The target is a bacterial DUF1801 domain-containing protein, and the binder is a helical minibinder of 64 residues.

Target sequence: MSASPIDTYLAALPEVPRATLEQLRRDILAVVPDAEEGMSYSVPAFRLDGKLIAGFSAAKGHLSYLPHSGTVLAGMPAEALAGYTWSKGALKFALDAPLPRELVERLIAARRAELGVAGADGTRPG

Starting binder sequence: SSDEEIEALIKKIAKELRKRGYDEDEIEDFISILYYLADDMSKEEARKILIKKFEEFLKEKEAQ

Co-folded model of the target and the binder:
């Protein structure tokens, strides 16, 4: 049985951040069941129709959600990101505190809106 | 220095990629990664990594 590259990435983490990112992985796949798991820029990434829609990484002192968009986080209402440190490229969160599922849903929805409503009926642009 | 200098470099990279006609969705994703990479490092380290990633992007696209 071969492990996915995300399995390999998570297996290398200490127990607490591993569990936290396993929850995020589950939440992303619950929001986008058809997303393809993989790696991008050496960290976990999720693709829908070949487009990067979400990712995450672990550092020693924090975890990051990667929106794969320079505009998703800046466009979120300030209240939704209250209490988090973030930049145009990443939303940081604590090693032991999963992002709320509803926030993950909003982040992915914002990214999909940027990319358009592709794939709902199987129609492709162009 | 400042985050302003790193932001200007990222915007310059984005402008160059758009001028070359690469896919806008790919550019937006790549620019997001540049911001992510620069977020936790010194200005000098960030500049080096951004230039390296820009060069790697171009090489990868030219090989396709």
């Amino acid at each position: 049985m071969s492990a996915s590259p995300i399995d390999t990435y998570l297996a290398a983490l200490p127990e607490v951040p591993r569990a936290t990112l396993e929850q995020l992985r589950r939440d992303i796949l619950a929001v986008v069941p058809d997303a393809e798991e993989g790696m991008s820029y050496s960290v976990p990434a999720f693709r829908l129709d070949g487009k990067l829609i979400a990712g995450f990484s672990a550092a020693k002192g924090h975890l990051s959600y990667l929106p794969h968009s320079g505009t998703v986080l800046a466009g979120m209402p300030a209240e939704a990101l209250a209490g988090y440190t973030w930049s145009k490229g990443a939303l940081k969160f604590a090693l032991d505190a999963p992002l709320p599922r509803e926030l993950v849903e909003r982040l992915i929805a914002a990214r999909r809106a940027e990319l358009g409503v592709a794939g709902a009926d199987g129609t492709r642009p162009g | 220095s400042s985050d302003e200098e790193i932001e200007a470099l990222i915007k310059k990279i984005a402008k160059e990629l758009r001028k070359r006609g690469y896919d806008e969705d790919e550019i937006e994703d790549f620019i997001s990664i540049l911001y992510y990479l620069a977020d936790d490092m010194s200005k000098e380290e960030a500049r080096k990594i951004l230039i390296k990633k820009f060069e790697e992007f171009l090489k990868e696209k030219e090989a396709q």

The site spans target strand residues, including Lys51, Leu52, Leu66 and Lys92, and loops carrying Tyr41, Pro67 to Thr71 and Ser87 to Ala90. A target helix adds Arg111, Glu114 and Leu115. The binder meets this surface mainly through its second helix. All structures and binding changes described here are computational predictions, not experimental observations. Each trial modifies the best design so far, called the parent.

## Trial 1: Position 23

Changing binder Asp23 to Ser seems to hurt predicted binding severely. Asp23, in the loop before helix 2, only grazes target Lys51, and the variant cannot be placed reliably. So slight a contact does not explain the loss.

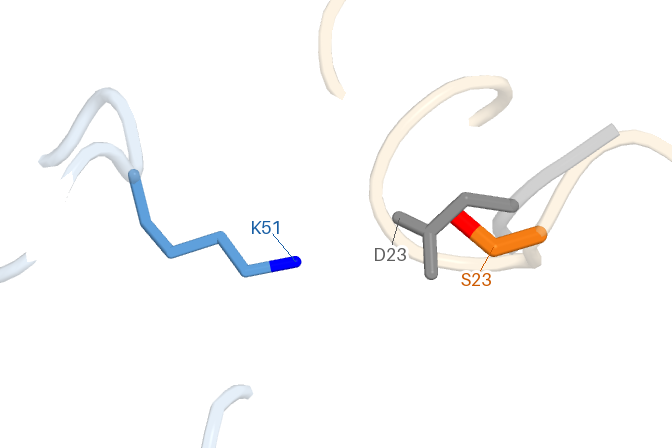
Asp23 to Ser, overlaid on the parent's pose near target Lys51, with the old side chain gray, the new one orange and target residues blue. Dashes in these pictures mark polar contacts in a single prediction; some don't hold up in repeat predictions, and the text doesn't count them.

## Trial 2: Positions 7, 29 and 32

Carrying Glu7 to Arg, Asp29 to Tyr and Ser32 to Gly, the modelled complex appears far less stable than the parent's. In the parent, Glu7 on helix 1 forms a salt bridge with target Lys88, while Asp29 and Ser32 on helix 2 hydrogen-bond to target His68 and the Ser69 backbone, respectively. The variant's placement is uncertain, and no single substitution can be blamed.

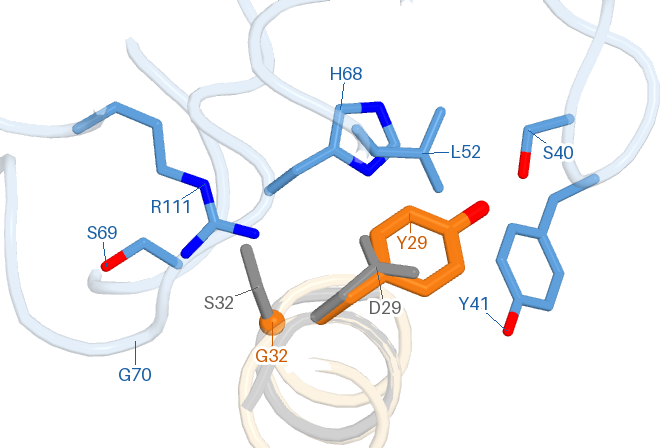
Asp29 to Tyr and Ser32 to Gly, overlaid on the parent's pose near target His68 and Ser69.

## Trial 3: Position 35

When Tyr35 to Arg is introduced, the predicted complex is weaker. The helix 2 tyrosine rests against target Lys88, whereas the arginine variant has no dependable pose. A positive charge may be unwelcome beside that lysine.

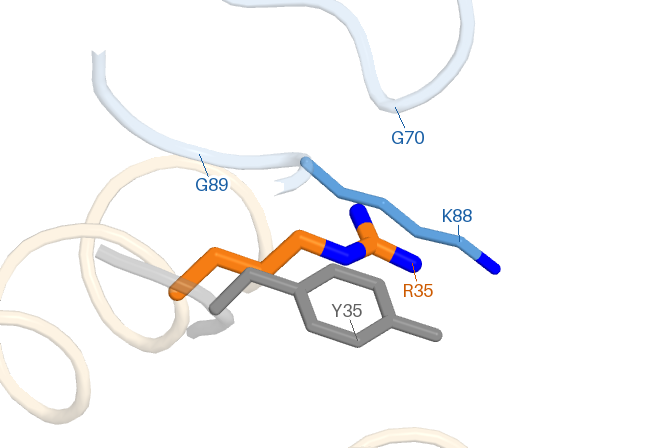
Tyr35 to Arg, with target Gly70, Lys88 and Gly89.

## Trial 4: Position 28

Changing Glu28 to Asn seems to help predicted binding greatly. The helix 2 glutamate hydrogen-bonds to the target Gly70 backbone but lies near the negative target Glu114. Asparagine keeps that bond, adds a backbone-to-backbone bond with Gly70, packs against target Ser69, and hydrogen-bonds to Ser69, Thr71 and Glu114. The neutral amide probably replaces repulsion with polar pairing. This variant becomes the parent.

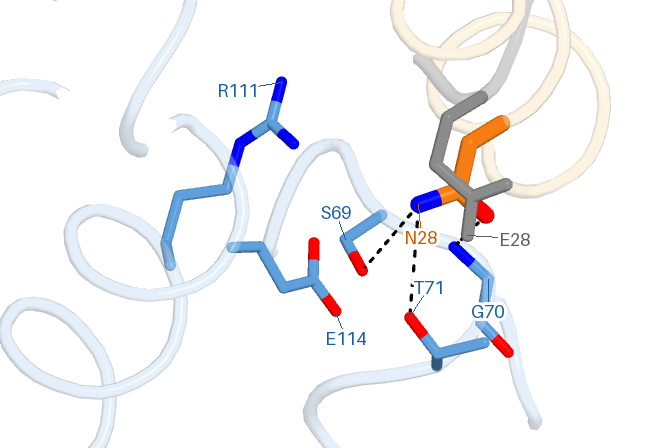
Glu28 to Asn, with target Ser69, Gly70, Thr71 and Glu114.

## Trial 5: Position 35

Carrying Tyr35 to Lys, the computed complex appears much less stable than the parent's. The ring that lay against target Lys88 is gone, and no trustworthy pose emerges. As with arginine, lost packing or charge repulsion could be responsible.

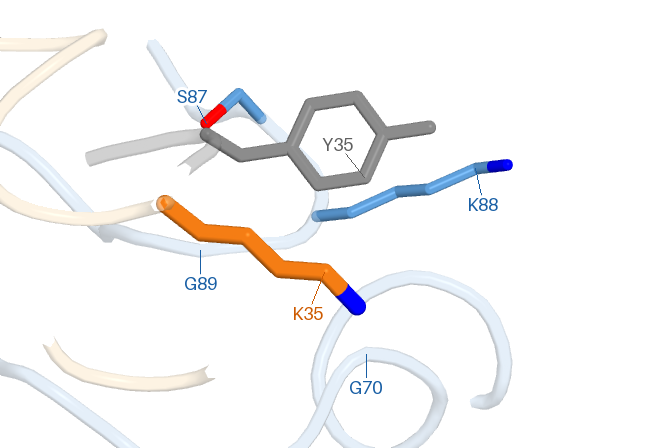
Tyr35 to Lys, with target Ser87, Lys88 and Gly89.

## Trial 6: Position 28

When Asn28 to Phe is introduced, the predicted complex is far weaker. Its geometry is uncertain, but a phenyl ring cannot reproduce the amide's hydrogen bonds to target Ser69, Thr71 and Glu114, and may be too bulky here.

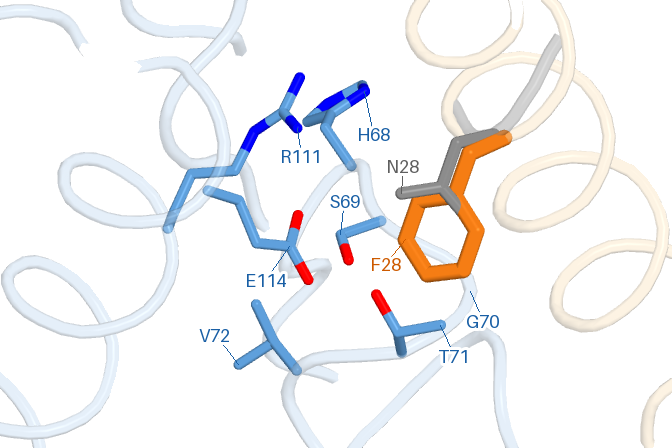
Asn28 to Phe, overlaid on the parent's pose near target Ser69, Thr71 and Glu114.

## Trial 7: Positions 29, 33 and 36

Together, Asp29 to Glu, Ile33 to Phe and Tyr36 to Phe, all on helix 2, seem to help predicted binding. The longer Glu29 leaves target His68 to pack against Leu52, hydrogen-bond to its backbone and form a salt bridge with Arg111. Phe33, like isoleucine, lies against target Tyr41. Phe36 gives up a hydrogen bond to target Ser57 but still contacts Leu66, Gly89 and Ala90.

Elsewhere, binder Asp25 gains packing against target Lys51, and Asn28 loses its backbone-to-backbone bond with Gly70. The improvement cannot be assigned to one substitution, and all three are carried forward.

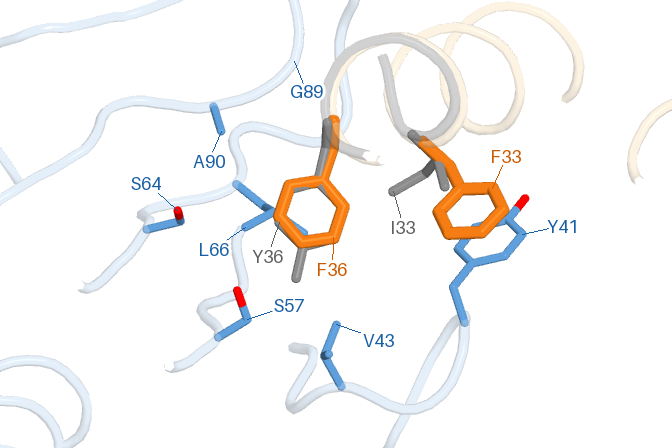
Tyr36 to Phe and Ile33 to Phe, with target Tyr41, Ser57 and Leu66.

## Trial 8: Positions 19, 33 and 40

Carrying Lys19 to Ala, Phe33 to Tyr and Asp40 to Phe, the modelled complex appears far less stable than the parent's. Lys19 on helix 1 has no steady target contact, Phe33 meets target Tyr41, and the loop residue Asp40 pairs with target Lys92. Losing that salt bridge is a plausible cause, but the effects are not separated and the variant's pose is unresolved.

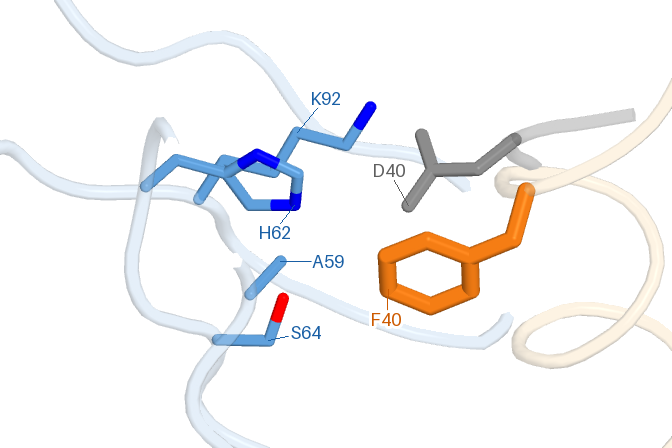
Asp40 to Phe, overlaid on the parent's pose near target His62 and Lys92.

## Trial 9: Positions 29, 32 and 39

When Glu29 to His, Ser32 to Thr and Asp39 to Phe are introduced on helix 2, the predicted complex is much weaker. His29 hydrogen-bonds to target Ser40 and touches Tyr41 and Leu52, but lacks the bonds to Arg111 and the Leu52 backbone. Thr32 keeps serine's packing without its bond to the target Ser69 backbone. Phe39 trades a hydrogen bond to target Ser87 for packing against Thr85, Trp86, Ser87, Ala90 and Lys92, plus a backbone bond to Lys92.

Binder Asp25 also loses its salt bridge, and Asn28 loses contacts with target Ser69 and Gly70. The added packing apparently does not offset these losses.

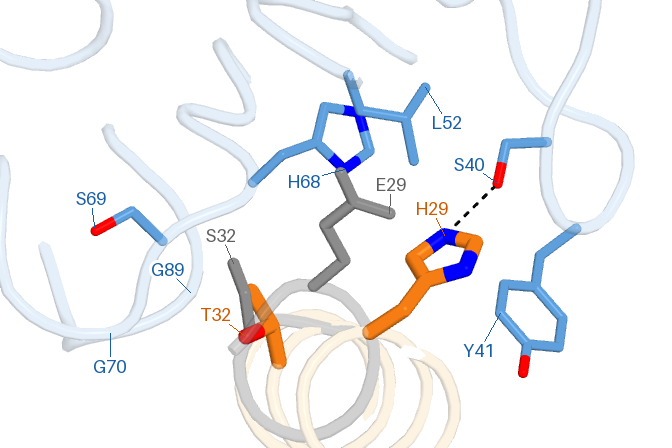
Ser32 to Thr and Glu29 to His, with target Ser40, Tyr41, Leu52 and Ser69.

## Trial 10: Position 25

Changing Asp25 to Asn seems to help predicted binding. This helix 2 residue exchanges packing and a salt bridge with target Lys51 for a hydrogen bond to target Arg111. The contacts alone do not show why the exchange is favorable. Asn25 is carried forward.

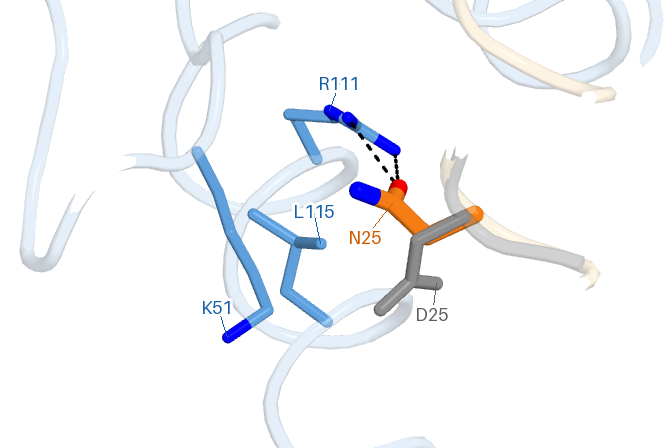
Asp25 to Asn, with target Lys51, Arg111 and Leu115.

## Trial 11: Positions 6, 15 and 49

Carrying Ile6 to Val, Lys15 to Glu and Ile49 to Val, the computed complex appears about as stable as the parent's. These positions on helices 1 and 3 make no persistent target contact before or after, which probably explains the tolerance. The parent is retained.

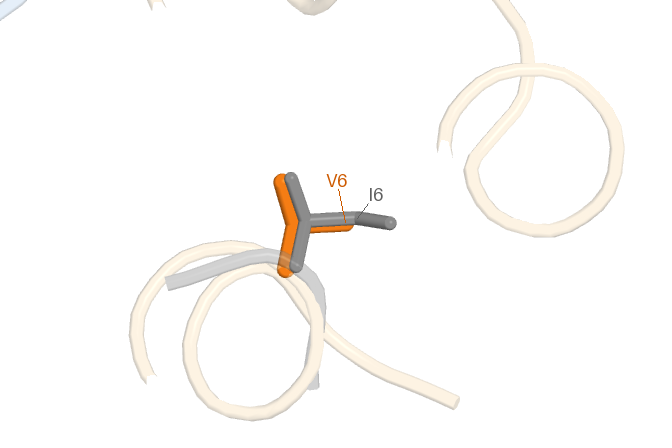
Ile6 to Val, with no target residue close enough to draw.

## Trial 12: Position 29

When Glu29 to Ile is introduced, the predicted complex is weaker. Isoleucine packs against target Leu52 and His68 but cannot bond to Arg111 or the Leu52 backbone as glutamate does. Nonpolar contact seems an incomplete replacement for the carboxylate.

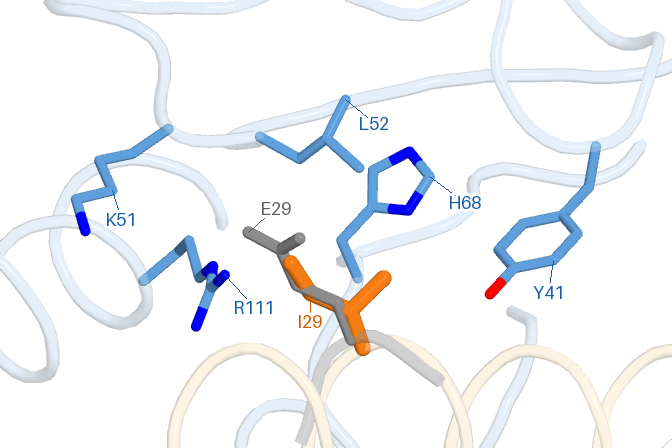
Glu29 to Ile, with target Leu52, His68 and Arg111.

## Trial 13: Position 32

Changing Ser32 to Ala seems to matter little for predicted binding. Alanine still fits against target His68 and Ser69 without the hydrogen bond to the Ser69 backbone, suggesting that the hydroxyl is dispensable. The parent keeps serine.

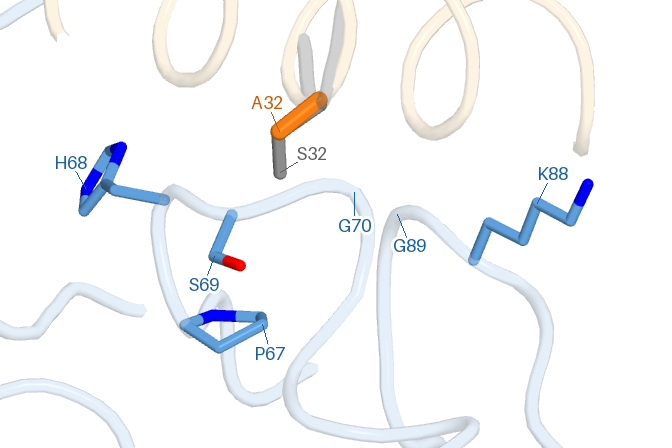
Ser32 to Ala, with target His68 and Ser69.

## Trial 14: Position 32

Carrying Ser32 to Asn, the modelled complex appears far less stable than the parent's. Asparagine retains the packing and bonds to the target backbone at His68 and Gly70 instead of Ser69. However, binder Asn25 loses its bond to target Arg111, and binder Asn28 loses its Ser69 packing and Gly70 bond. The larger side chain probably displaces these neighboring interactions.

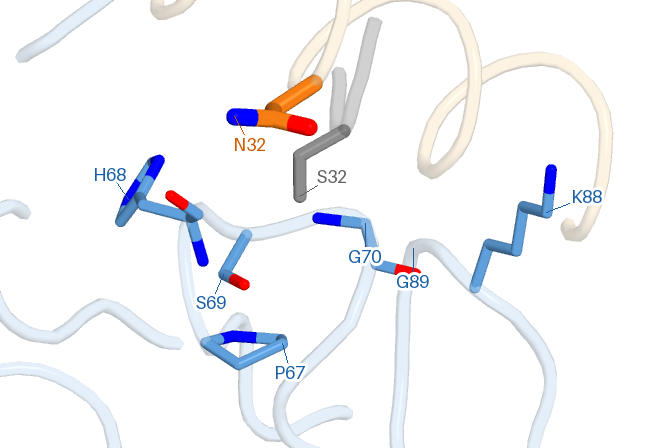
Ser32 to Asn, with target His68, Ser69 and Gly70.

## Trial 15: Positions 11, 15 and 32

When Lys11 to Glu, Lys15 to Glu and Ser32 to Ala are introduced, predicted binding is essentially no different. Neither helix 1 lysine steadily contacts the target. Glu11 merely brushes target Lys88, and Glu15 stays unengaged. Ala32 again keeps the packing without the hydrogen bond, while binder Asn25 gains contact with target Leu115. None of the substitutions is kept.

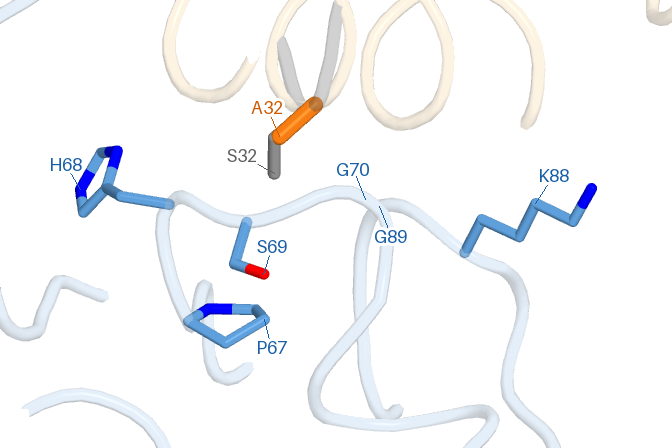
Ser32 to Ala, with target His68, Ser69 and Lys88.

## Trial 16: Position 29

Changing Glu29 to Ala seems to hurt predicted binding severely. Alanine touches only target His68, abandoning Leu52 and Arg111, and binder Asn28 no longer packs against target Ser69. Isoleucine may have cost less because it still reached Leu52.

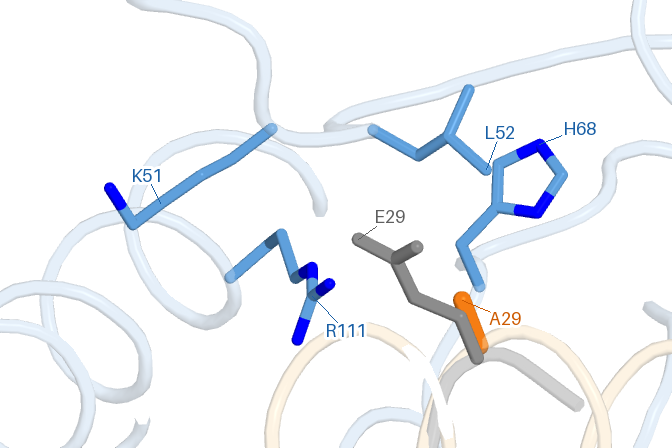
Glu29 to Ala, with target Leu52, His68 and Arg111.

## The resulting design

The best design comes from trial 10 and combines Asp25 to Asn, Glu28 to Asn, Asp29 to Glu, Ile33 to Phe and Tyr36 to Phe. It is predicted to bind far better than the starting design, with a confidently modelled interface.

Final binder sequence: SSDEEIEALIKKIAKELRKRGYDENEINEFISFLYFLADDMSKEEARKILIKKFEEFLKEKEAQ

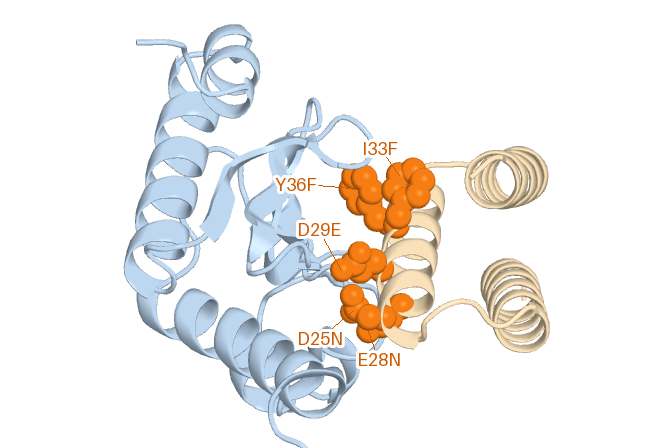
The final complex, with the target pale blue, the binder pale orange and side chains that differ from the start as orange spheres.

## What the target wants

The predictions favor an interface carried by binder helix 2, beginning with polar side chains. Asn25 and Glu29 engage target Arg111, with Glu29 also reaching Leu52, and the neutral Asn28 bonds to target Ser69, Gly70 and Glu114. Position 32 suits a small side chain, serine or alanine.

Aromatic binder residues supply packing: Phe30 and Phe33 against target Tyr41, Tyr35 against Lys88, and Phe36 against Leu66 and Gly89. Of these, only Tyr35 is tested alone. Binder Glu7, Asp39 and Asp40 meet target Lys88, Ser87 and Lys92, respectively, although their individual value is not established.

The predictions disfavor an acid or a bulky ring at binder position 28, nonpolar replacements for Glu29, enlargement at 32, positive charge at 35 and, for unexplained reasons, serine in place of Asp23.